# Tuning a Two-Helix Minibinder Against a Bacterial LamB/YcsF Family Protein

The target is a LamB/YcsF family protein from Bacteria.

Target sequence: MKLNCDMAEGAGCEAALMPYLDQANIACGAHAGGPELMRSIVALARQHDVSIGAHPGYPDREHFGRESLSATPDQIQAWVTEQVERLAAMSPVDYVKPHGALYHGMHQQPTVMEAIRRAVGELPLMGPAPFAEGLGWSEAFADRRYQADGTLVPRSEARAVLNETETLAQVRQLISDGSVTTDSGGTLALEATTLCVHGDNPAGVRVIHVIREILDAG

Starting minibinder, the first parent sequence: SEELEAEYRWLEKKLRDQFKNAKFMRKLYRRIIARAKEDLEEVREDEDASEEDIEEAEEELEFIKENFEFFKEMSVKKSERLREKMREVAERMQ

A model of the two together, with the target as the first chain:
Amino acid sequence: MKLNCDMAEGAGCEAALMPYLDQANIACGAHAGGPELMRSIVALARQHDVSIGAHPGYPDREHFGRESLSATPDQIQAWVTEQVERLAAMSPVDYVKPHGALYHGMHQQPTVMEAIRRAVGELPLMGPAPFAEGLGWSEAFADRRYQADGTLVPRSEARAVLNETETLAQVRQLISDGSVTTDSGGTLALEATTLCVHGDNPAGVRVIHVIREILDAG
Amino acid sequence: SEELEAEYRWLEKKLRDQFKNAKFMRKLYRRIIARAKEDLEEVREDEDASEEDIEEAEEELEFIKENFEFFKEMSVKKSERLREKMREVAERMQ
Repeated sequence: MKLNCDMAEGAGCEAALMPYLDQANIACGAHAGGPELMRSIVALARQHDVSIGAHPGYPDREHFGRESLSATPDQIQAWVTEQVERLAAMSPVDYVKPHGALYHGMHQQPTVMEAIRRAVGELPLMGPAPFAEGLGWSEAFADRRYQADGTLVPRSEARAVLNETETLAQVRQLISDGSVTTDSGGTLALEATTLCVHGDNPAGVRVIHVIREILDAG
Repeated sequence: SEELEAEYRWLEKKLRDQFKNAKFMRKLYRRIIARAKEDLEEVREDEDASEEDIEEAEEELEFIKENFEFFKEMSVKKSERLREKMREVAERMQ
């Protein structure tokens, strides 16, 4: 089980988190970040021997790439290509994790998936567990609450983000059982290969060292 | 056993996918390098460009080339590790 985090998005916790990560999803300057921040976080990731992934998003800083733009598959392909190339100029890219609306669009819409695949070639993709696309990474969220249908509780709801105790319990359950307990009390099997912690969640940041210990023991 | 045979086939698939990825990334780096060479040529021909501007463009091109060499080294090492694992599994199948 790998540990990943979105980076270069302006949260400012990258140096504190990087020593604990296996994978860093680096924002490519469209939804957040820019060349200077990208170079800084690439250097930090290489210092800690962390795998570098491109984190491309819709080019919409105002909404942080969380709203789908009206776009053709060719436009999506062009945006992702440009963002991956921008990061590749700074360091080899090991995988791609789309951001926000692009991540959900990849999962939900075959035309979006096809546009992303055309942009990234055979680079491994990271998608929501269960994710079986090629040599991709199947991602679960350590610090977010799941619904029975496998989706996350929307960020607009107060209970969407787990506290420290809830996060550690979910991580332990994912490692021991391959499942999470949903907001309705049921059990959802995920078959995850990587866990995400969000740098803008103080609870997750505070316990990342405990999460690392659980993963290393397991 | 069936488990060893399944592991060997999975490793074969990983090696094929690694080769396809390496081909794609080599083409990507060649495009990035070509663009950086064009940028350097444009700066060298710009009457208003300083020596510092030229040095920055030269350093950018060299940095990208170093990243491409690093990628090629990593790609070879990944392939070698996969072939080694395949040999180990094949020996256990004997």

The structures and binding effects described here are computed, not measured; plausible as they look, they remain predictions.

## D17P, Y29Q, R31E and F71R

The variant combining D17P, Y29Q, R31E and F71R is evaluated for its effect on binding to the target, and the predicted call is strongly unfavorable. The parent sequence stays as it is. In that parent, three of these residues lie on the binder's first helix: D17 packs on the target's L135 but sits near the like-charged E122, Y29 packs on A88 and hydrogen-bonds to its backbone, and R31 forms a salt bridge with E85. F71, on the second helix, packs on the target's P92. The variant has no reliably modelled placement, so none of its new contacts can be read. One probable contributor is R31E, which puts a negative charge where a positive one had faced the target's E85. With four substitutions together, the share of each is unknown.

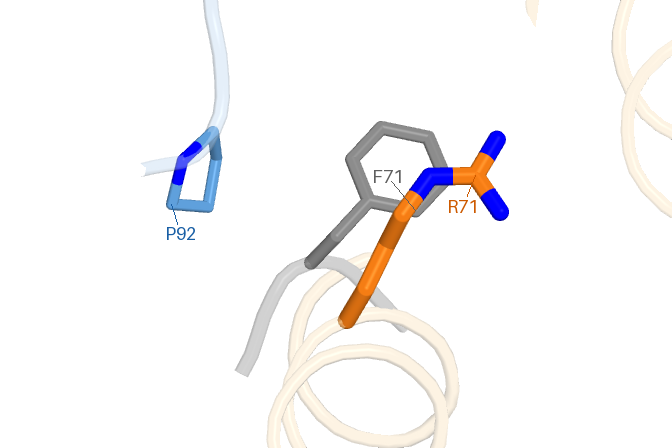
Close-up of F71R near the target's P92, with the variant laid onto the parent's pose; the old side chain is gray, the new one orange and the target's residues blue. Dashes in these pictures mark polar contacts in a single prediction; the text counts only contacts that most of the models share.

## K20Y, Y29M, I32Y and F70I

Effect of K20Y, Y29M, I32Y and F70I on target engagement: predicted to be greatly reduced relative to the parent sequence, which is kept. Before the change, the binder's K20 packs on the target's E122, Y29 engages A88, and I32 lies against E85, A88 and A89, all from the first helix. F70 covers P92 from the second. Again the model finds no dependable pose. I32Y may be part of the trouble, since it puts a larger, more polar side chain where a compact greasy one had met two alanines. The set doesn't isolate that effect.

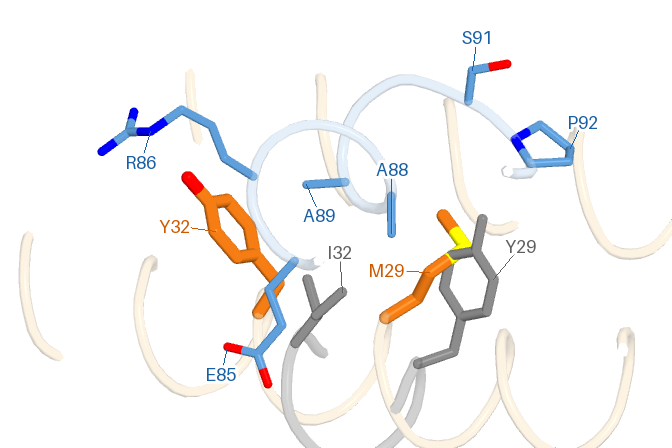
Close-up of I32Y and Y29M, with the target's E85, R86, A88, A89, S91 and P92.

## N21T, F68A, F70Y and F71L

Note on N21T, F68A, F70Y and F71L: binding is predicted to go up. All four substitutions are carried forward in a new parent sequence.

On the first helix, N21 had packed on the target's E122 and L123 and hydrogen-bonded to the backbone of L123; T21 instead hydrogen-bonds to the backbone of E122. On the second helix, Y70 keeps the contact with P92 and adds one with R46, while L71 still packs on P92. Position 68 has no steady target contact before or after. Nearby, the binder's F24 now reaches E122 and L123, and M25 reaches P92, though I32 lets go of A89. A tyrosine at 70 plausibly suits this spot because it offers both an aromatic ring and a polar hydroxyl to a proline and an arginine. The gain belongs to the set, not to any one member.

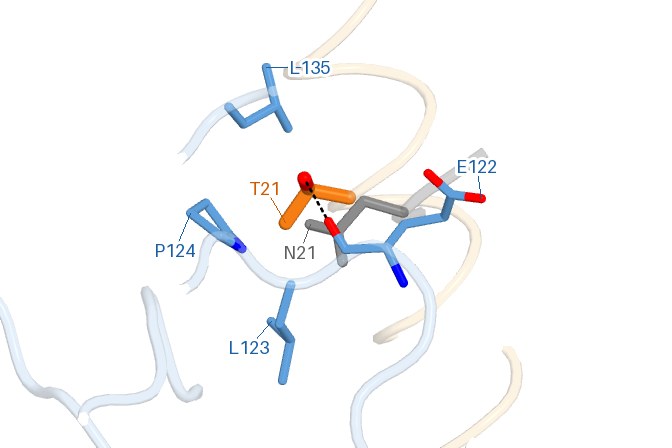
Close-up of N21T, with the target's E122, L123, P124 and L135.

## M25A, L28Y and R35H

So, the M25A, L28Y and R35H variant versus the parent sequence: the variant is predicted to bind much more weakly, and the parent stays. All three positions are on the first helix. M25 packs on the target's P92, V93 and L123, L28 packs on E85, and R35 forms a salt bridge with E85. The variant yields no trustworthy pose. M25A probably costs something, because alanine is too small to cover all the surface that methionine does, but L28Y and R35H change at the same time.

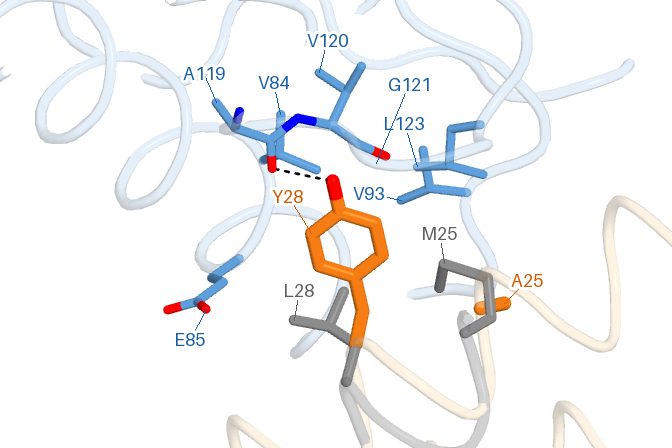
Close-up of L28Y and M25A, with the target's V84, E85, V93, A119, V120, G121 and L123.

## F24S, F63M and L71I

If the binder undergoes F24S, F63M and L71I, its complex with the target is expected to form far less readily. None of the three is kept. Here the contacts can be read. F24, on the first helix, had packed on the target's V120, G121, E122 and L123; S24 holds only E122 and L123, with a hydrogen bond to the backbone of E122. M63, on the second helix, has only a slight contact with A89, where F63 had packed on M90. I71 still covers P92. Elsewhere, M25 and Y29 lose P92, and N67 loses its hydrogen bond to R46. The likeliest single reason is that serine is too small and polar to replace a large aromatic ring at 24.

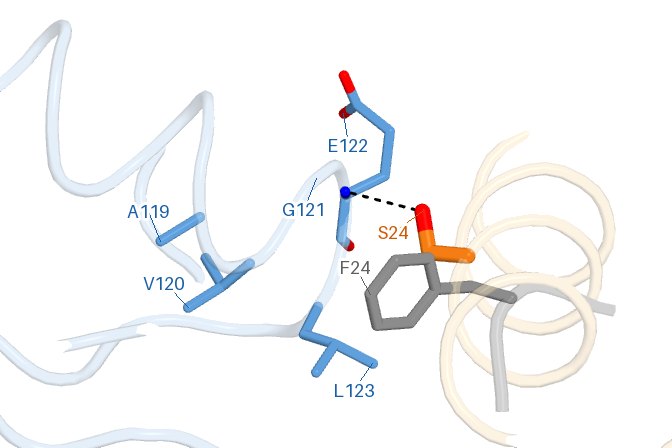
Close-up of F24S, with the target's A119, V120, G121, E122 and L123.

## Y29F, R35K and E60H

If Y29F, R35K and E60H are introduced into the binder, binding to the target is predicted to weaken greatly, so the parent sequence is unchanged. Y29F is the smallest of edits, removing one hydroxyl. F29 still packs on the target's P92, but the hydrogen bond to the backbone of A88 and the packing on A88 are gone. R35K keeps the positive charge, yet K35 makes no steady contact with E85. E60, on the second helix, had only grazed A89, and H60 does no better; I64 also lets go of A89. Phenylalanine cannot make the hydrogen bond that tyrosine's side chain does, which may explain part of the loss.

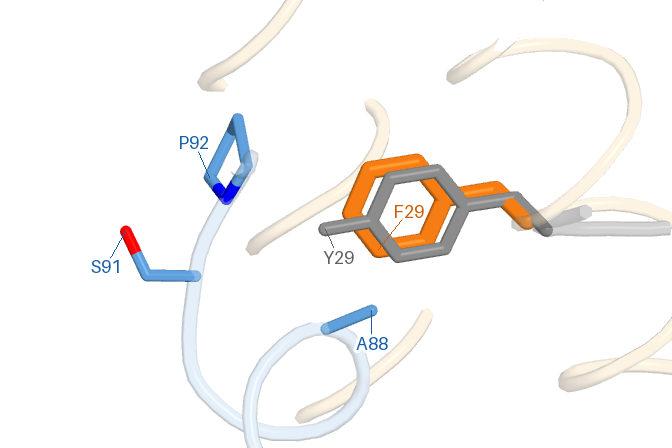
Close-up of Y29F, with the target's A88, S91 and P92.

## K13F, D17N, M25G and L71A

The variant with K13F, D17N, M25G and L71A is evaluated for its effect on binding to the target, and the predicted call is unfavorable, plainly but not drastically. The parent sequence remains. On the first helix, F13 gains packing on the target's L135, which K13 only grazed, and N17 keeps the contact that D17 had there. A71, on the second helix, still touches P92. The clear local loss is at 25: M25 had packed on P92, V93 and L123, whereas G25 holds nothing steadily. Glycine has no side chain to offer, a reasonable source of the deficit. The binder's L28 and I32 gain contacts with A88 and A89, but these evidently don't compensate.

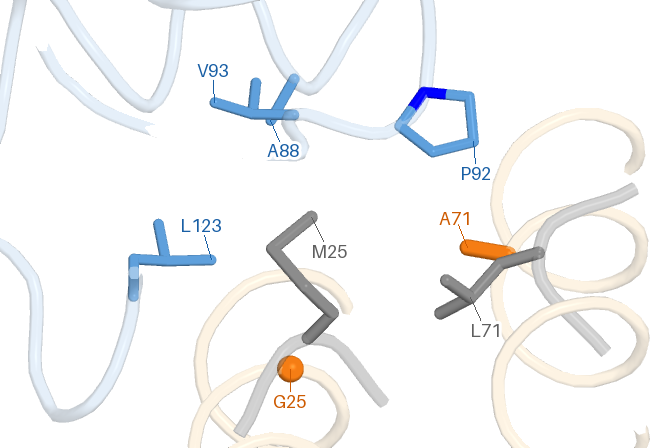
Close-up of M25G and L71A, with the target's A88, P92, V93 and L123.

## K13M, L28G, Y29W and Y70R

Effect of K13M, L28G, Y29W and Y70R on target engagement: predicted to be severely reduced relative to the parent sequence, which is retained. In the parent, K13 barely meets the target's G134 and L135, L28 packs on E85, Y29 engages A88 and P92, and Y70 packs on R46 and P92. No pose of the variant is reliable enough to show what replaces these contacts. Y70R is a plausible offender, because it brings a positive charge toward the target's own arginine, R46. Y29W keeps an aromatic ring, but the combination can't say whether tryptophan is tolerable there.

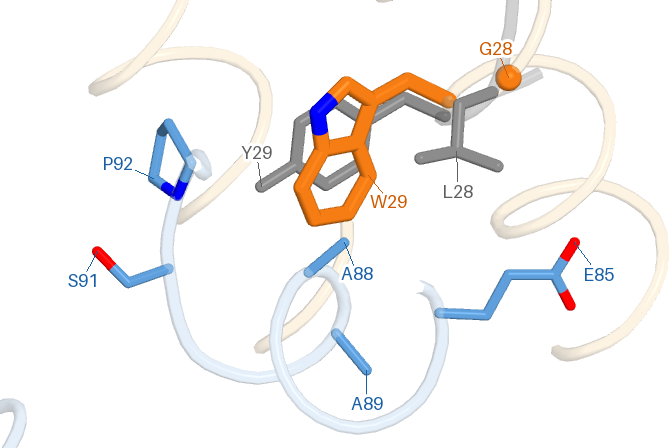
Close-up of Y29W and L28G, laid onto the parent's pose, with the target's E85, A88, A89, S91 and P92.

## K20G, L28N and F63R

Note on K20G, L28N and F63R: binding is predicted to go down by a wide margin, and the parent sequence carries on. K20 and L28, on the first helix, pack on the target's E122 and E85; F63, on the second, packs on M90. The modelled complex is too uncertain for new contacts to be assigned. F63R may matter most visibly, as it replaces a greasy ring against a methionine with a charged chain, though the other two substitutions could contribute as well.

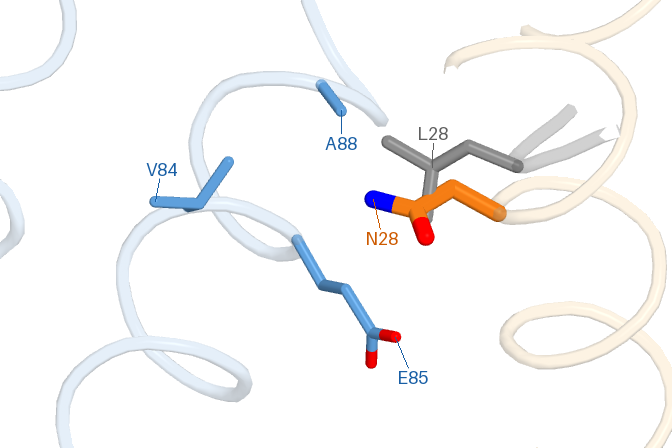
Close-up of L28N, with the target's V84, E85 and A88.

## F24L, Y29I, R31K and R35L

So, the F24L, Y29I, R31K and R35L variant versus the parent sequence: the variant is predicted to bind far more weakly. The parent is kept. These substitutions all fall along the first helix, where F24 covers the target's V120 to L123, Y29 engages A88 and P92, and both R31 and R35 pair with E85. The model offers no firm pose. R31K preserves charge, but R35L removes it, which probably costs the binder an attraction to E85. Leucine at 24 and isoleucine at 29 stay greasy but give up the aromatic rings, an effect not separable here.

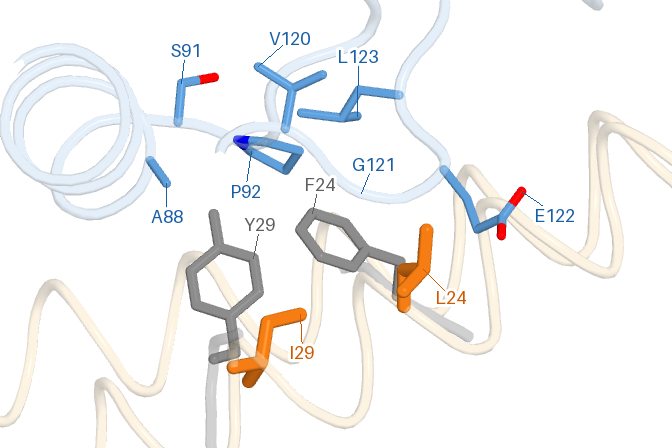
Close-up of F24L and Y29I, laid onto the parent's pose, with the target's A88, S91, P92, V120, G121, E122 and L123.

## D17E, F24A, F63P and N67R

If the binder undergoes D17E, F24A, F63P and N67R, its complex with the target is predicted to form much less readily, and the parent sequence stands. N67, on the second helix, is a busy residue in the parent: it hydrogen-bonds to the target's R46 and to the backbone of A89 and M90, and packs on P92. F63 sits one turn earlier against M90, while D17 and F24 work from the first helix. The variant can't be placed with confidence. Proline disrupts helices, so F63P may disturb the second helix itself as well as the contact with M90.

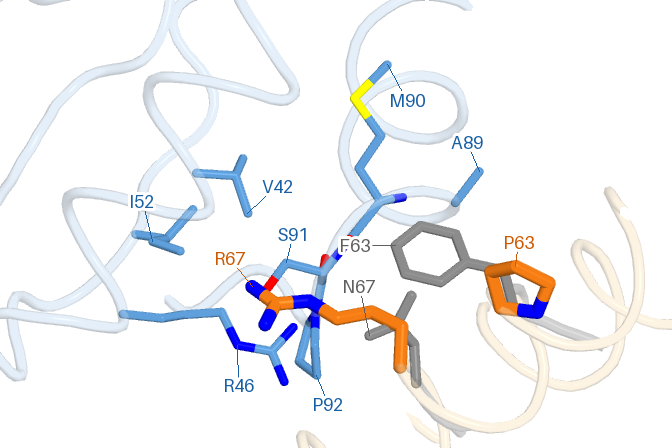
Close-up of N67R and F63P, laid onto the parent's pose, with the target's V42, R46, I52, A89, M90, S91 and P92.

## F63Q, N67H and L71F

If F63Q, N67H and L71F are introduced into the binder, binding to the target is expected to weaken greatly; the parent sequence is kept. All three lie on the second helix. Q63 loses F63's packing on the target's M90, plausibly because a polar side chain is a poor match for methionine. H67 keeps a hydrogen bond to the backbone of M90 and packs on that residue, but gives up R46, A89 and P92. F71 covers P92 just as L71 did. On the first helix, F24 loses E122, and M25 loses P92 and V93.

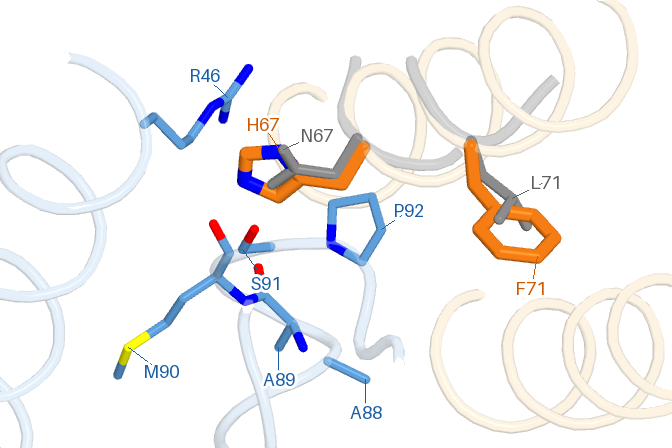
Close-up of N67H and L71F, with the target's R46, A88, A89, M90, S91 and P92.

## F24Q, I64G and Y70Q

The variant with F24Q, I64G and Y70Q is evaluated for its effect on binding to the target, and the predicted call is strongly unfavorable. Nothing is carried forward. F24 had spanned the target's V120 to L123, I64 had packed on A89, and Y70 had packed on R46 and P92. No credible pose emerges for the variant. Two aromatic rings give way to polar glutamines, which probably cover these surfaces less well; I64G also strips away a greasy side chain. Their separate costs are unknown.

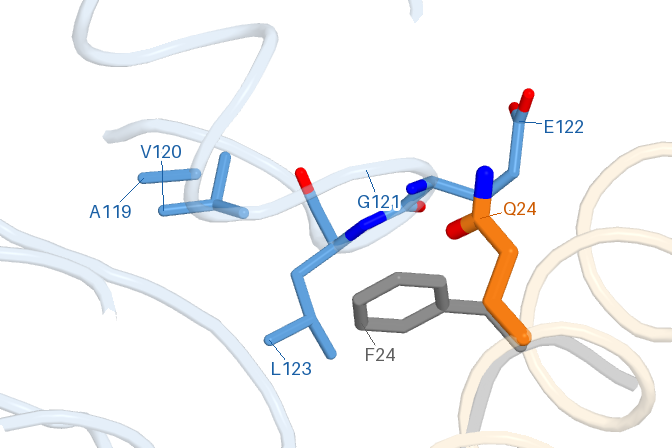
Close-up of F24Q, laid onto the parent's pose, with the target's A119, V120, G121, E122 and L123.

## F24Y, F63M and N67S

Effect of F24Y, F63M and N67S on target engagement: predicted to be improved relative to the parent sequence. The variant becomes the new parent, with all three substitutions.

Y24 packs on the same four target residues as F24 did, V120, G121, E122 and L123. M63 keeps M90 and adds A89, a better showing than F63M made alongside F24S and L71I. S67 gives up N67's contacts with R46 and P92, but hydrogen-bonds to the backbone of A89, M90 and S91 and packs on S91. Serine is small and polar, which may let it sit close to this stretch of backbone. The binder's L28 loses its packing on E85, so that contact isn't indispensable to the predicted gain. The credit is shared among the three.

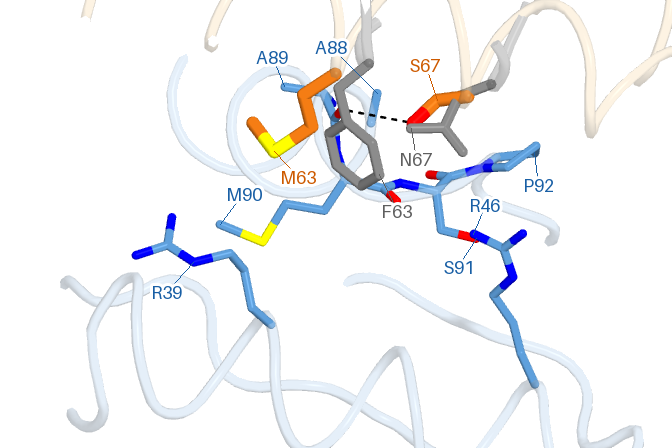
Close-up of N67S and F63M, with the target's R39, R46, A88, A89, M90, S91 and P92.

## R35V, I64E, Y70F and L71V

Note on R35V, I64E, Y70F and L71V: binding is predicted to go down sharply, and the parent sequence remains. R35 had paired with the target's E85, I64 had packed on A89, Y70 had touched R46 and P92, and L71 had covered P92. The variant has no well-defined pose. I64E looks costly, since it points a charged side chain at a small nonpolar residue. Y70F and L71V are gentler changes, but their company here hides whatever they do alone.

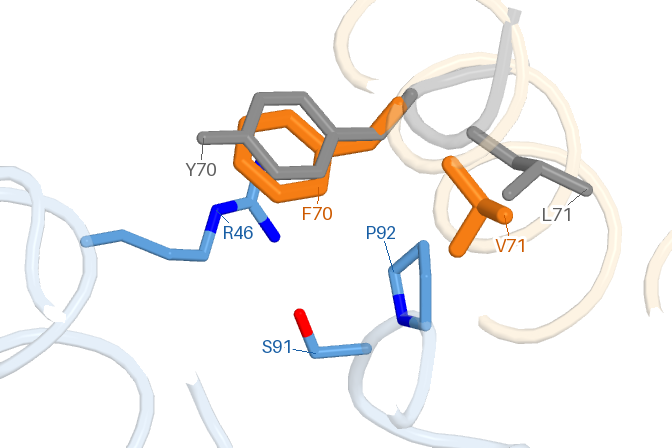
Close-up of Y70F and L71V, laid onto the parent's pose, with the target's R46, S91 and P92.

## E3K, K20R and M74R

So, the E3K, K20R and M74R variant versus the parent sequence: they are predicted to bind about the same, and the parent is kept. Position 3 has no steady target contact with either residue. R20 packs on the target's E122 and L135, where K20 had only brushed E122. R74, on the second helix, packs on P92 and forms a salt bridge with D94, where M74 had lightly touched D49. New contacts, then, bring no predicted gain. Perhaps the added charge pair is redundant, as the binder's K78 can already pair with D94.

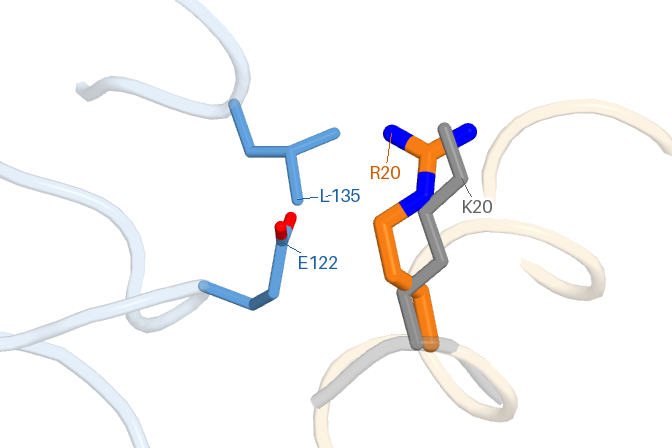
Close-up of K20R, with the target's E122 and L135.

## The best design

The best predicted design is the parent sequence that came from F24Y, F63M and N67S, built on N21T, F68A, F70Y and F71L. It is predicted to bind better than the starting minibinder.

Final sequence: SEELEAEYRWLEKKLRDQFKTAKYMRKLYRRIIARAKEDLEEVREDEDASEEDIEEAEEELEMIKESAEYLKEMSVKKSERLREKMREVAERMQ

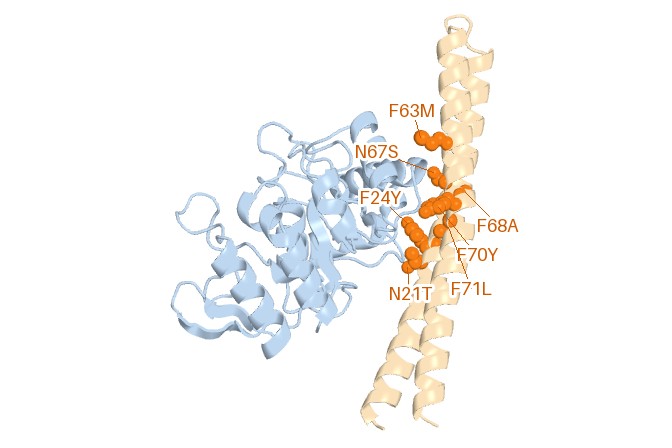
The whole final complex, with the target in pale blue, the binder in pale orange and the side chains that differ from the start shown as orange spheres.

## What this target wants from a binder

The predictions favor a two-helix surface that is greasy and aromatic at its core, with a few well-placed polar and charged groups. Because every variant changes several residues, these lessons are tendencies rather than proofs.

On the first helix, position 24 favors a large aromatic side chain over the target's V120 to L123: phenylalanine and tyrosine both serve, while serine, leucine, alanine and glutamine appear only in variants predicted to be much weaker. Position 25 favors methionine, which reaches P92, V93 and L123; alanine and glycine both accompany losses. Position 29 favors tyrosine, whose ring packs and whose side chain hydrogen-bonds to the backbone of A88. No replacement tried there, even phenylalanine, comes with a gain. Position 35 favors arginine facing E85, and lysine is no proven stand-in.

On the second helix, position 63 favors a greasy, flexible or aromatic chain near M90, although methionine's fortunes depend on its partners. Position 64 favors isoleucine against A89. Position 67 favors a small polar residue that can hydrogen-bond to the backbone from A89 to S91; the larger histidine and arginine fare poorly in their sets. Position 70 favors tyrosine beside R46 and P92, and position 71 favors leucine on P92, though several other residues there keep the same contact in weaker variants.

What to avoid is a negative charge facing E85, a positive one facing R46, proline within the helices, and polar or charged side chains where the binder meets A89 and M90 through greasy ones. Extra contacts at the edge, as at 20 and 74, are not predicted to help by themselves.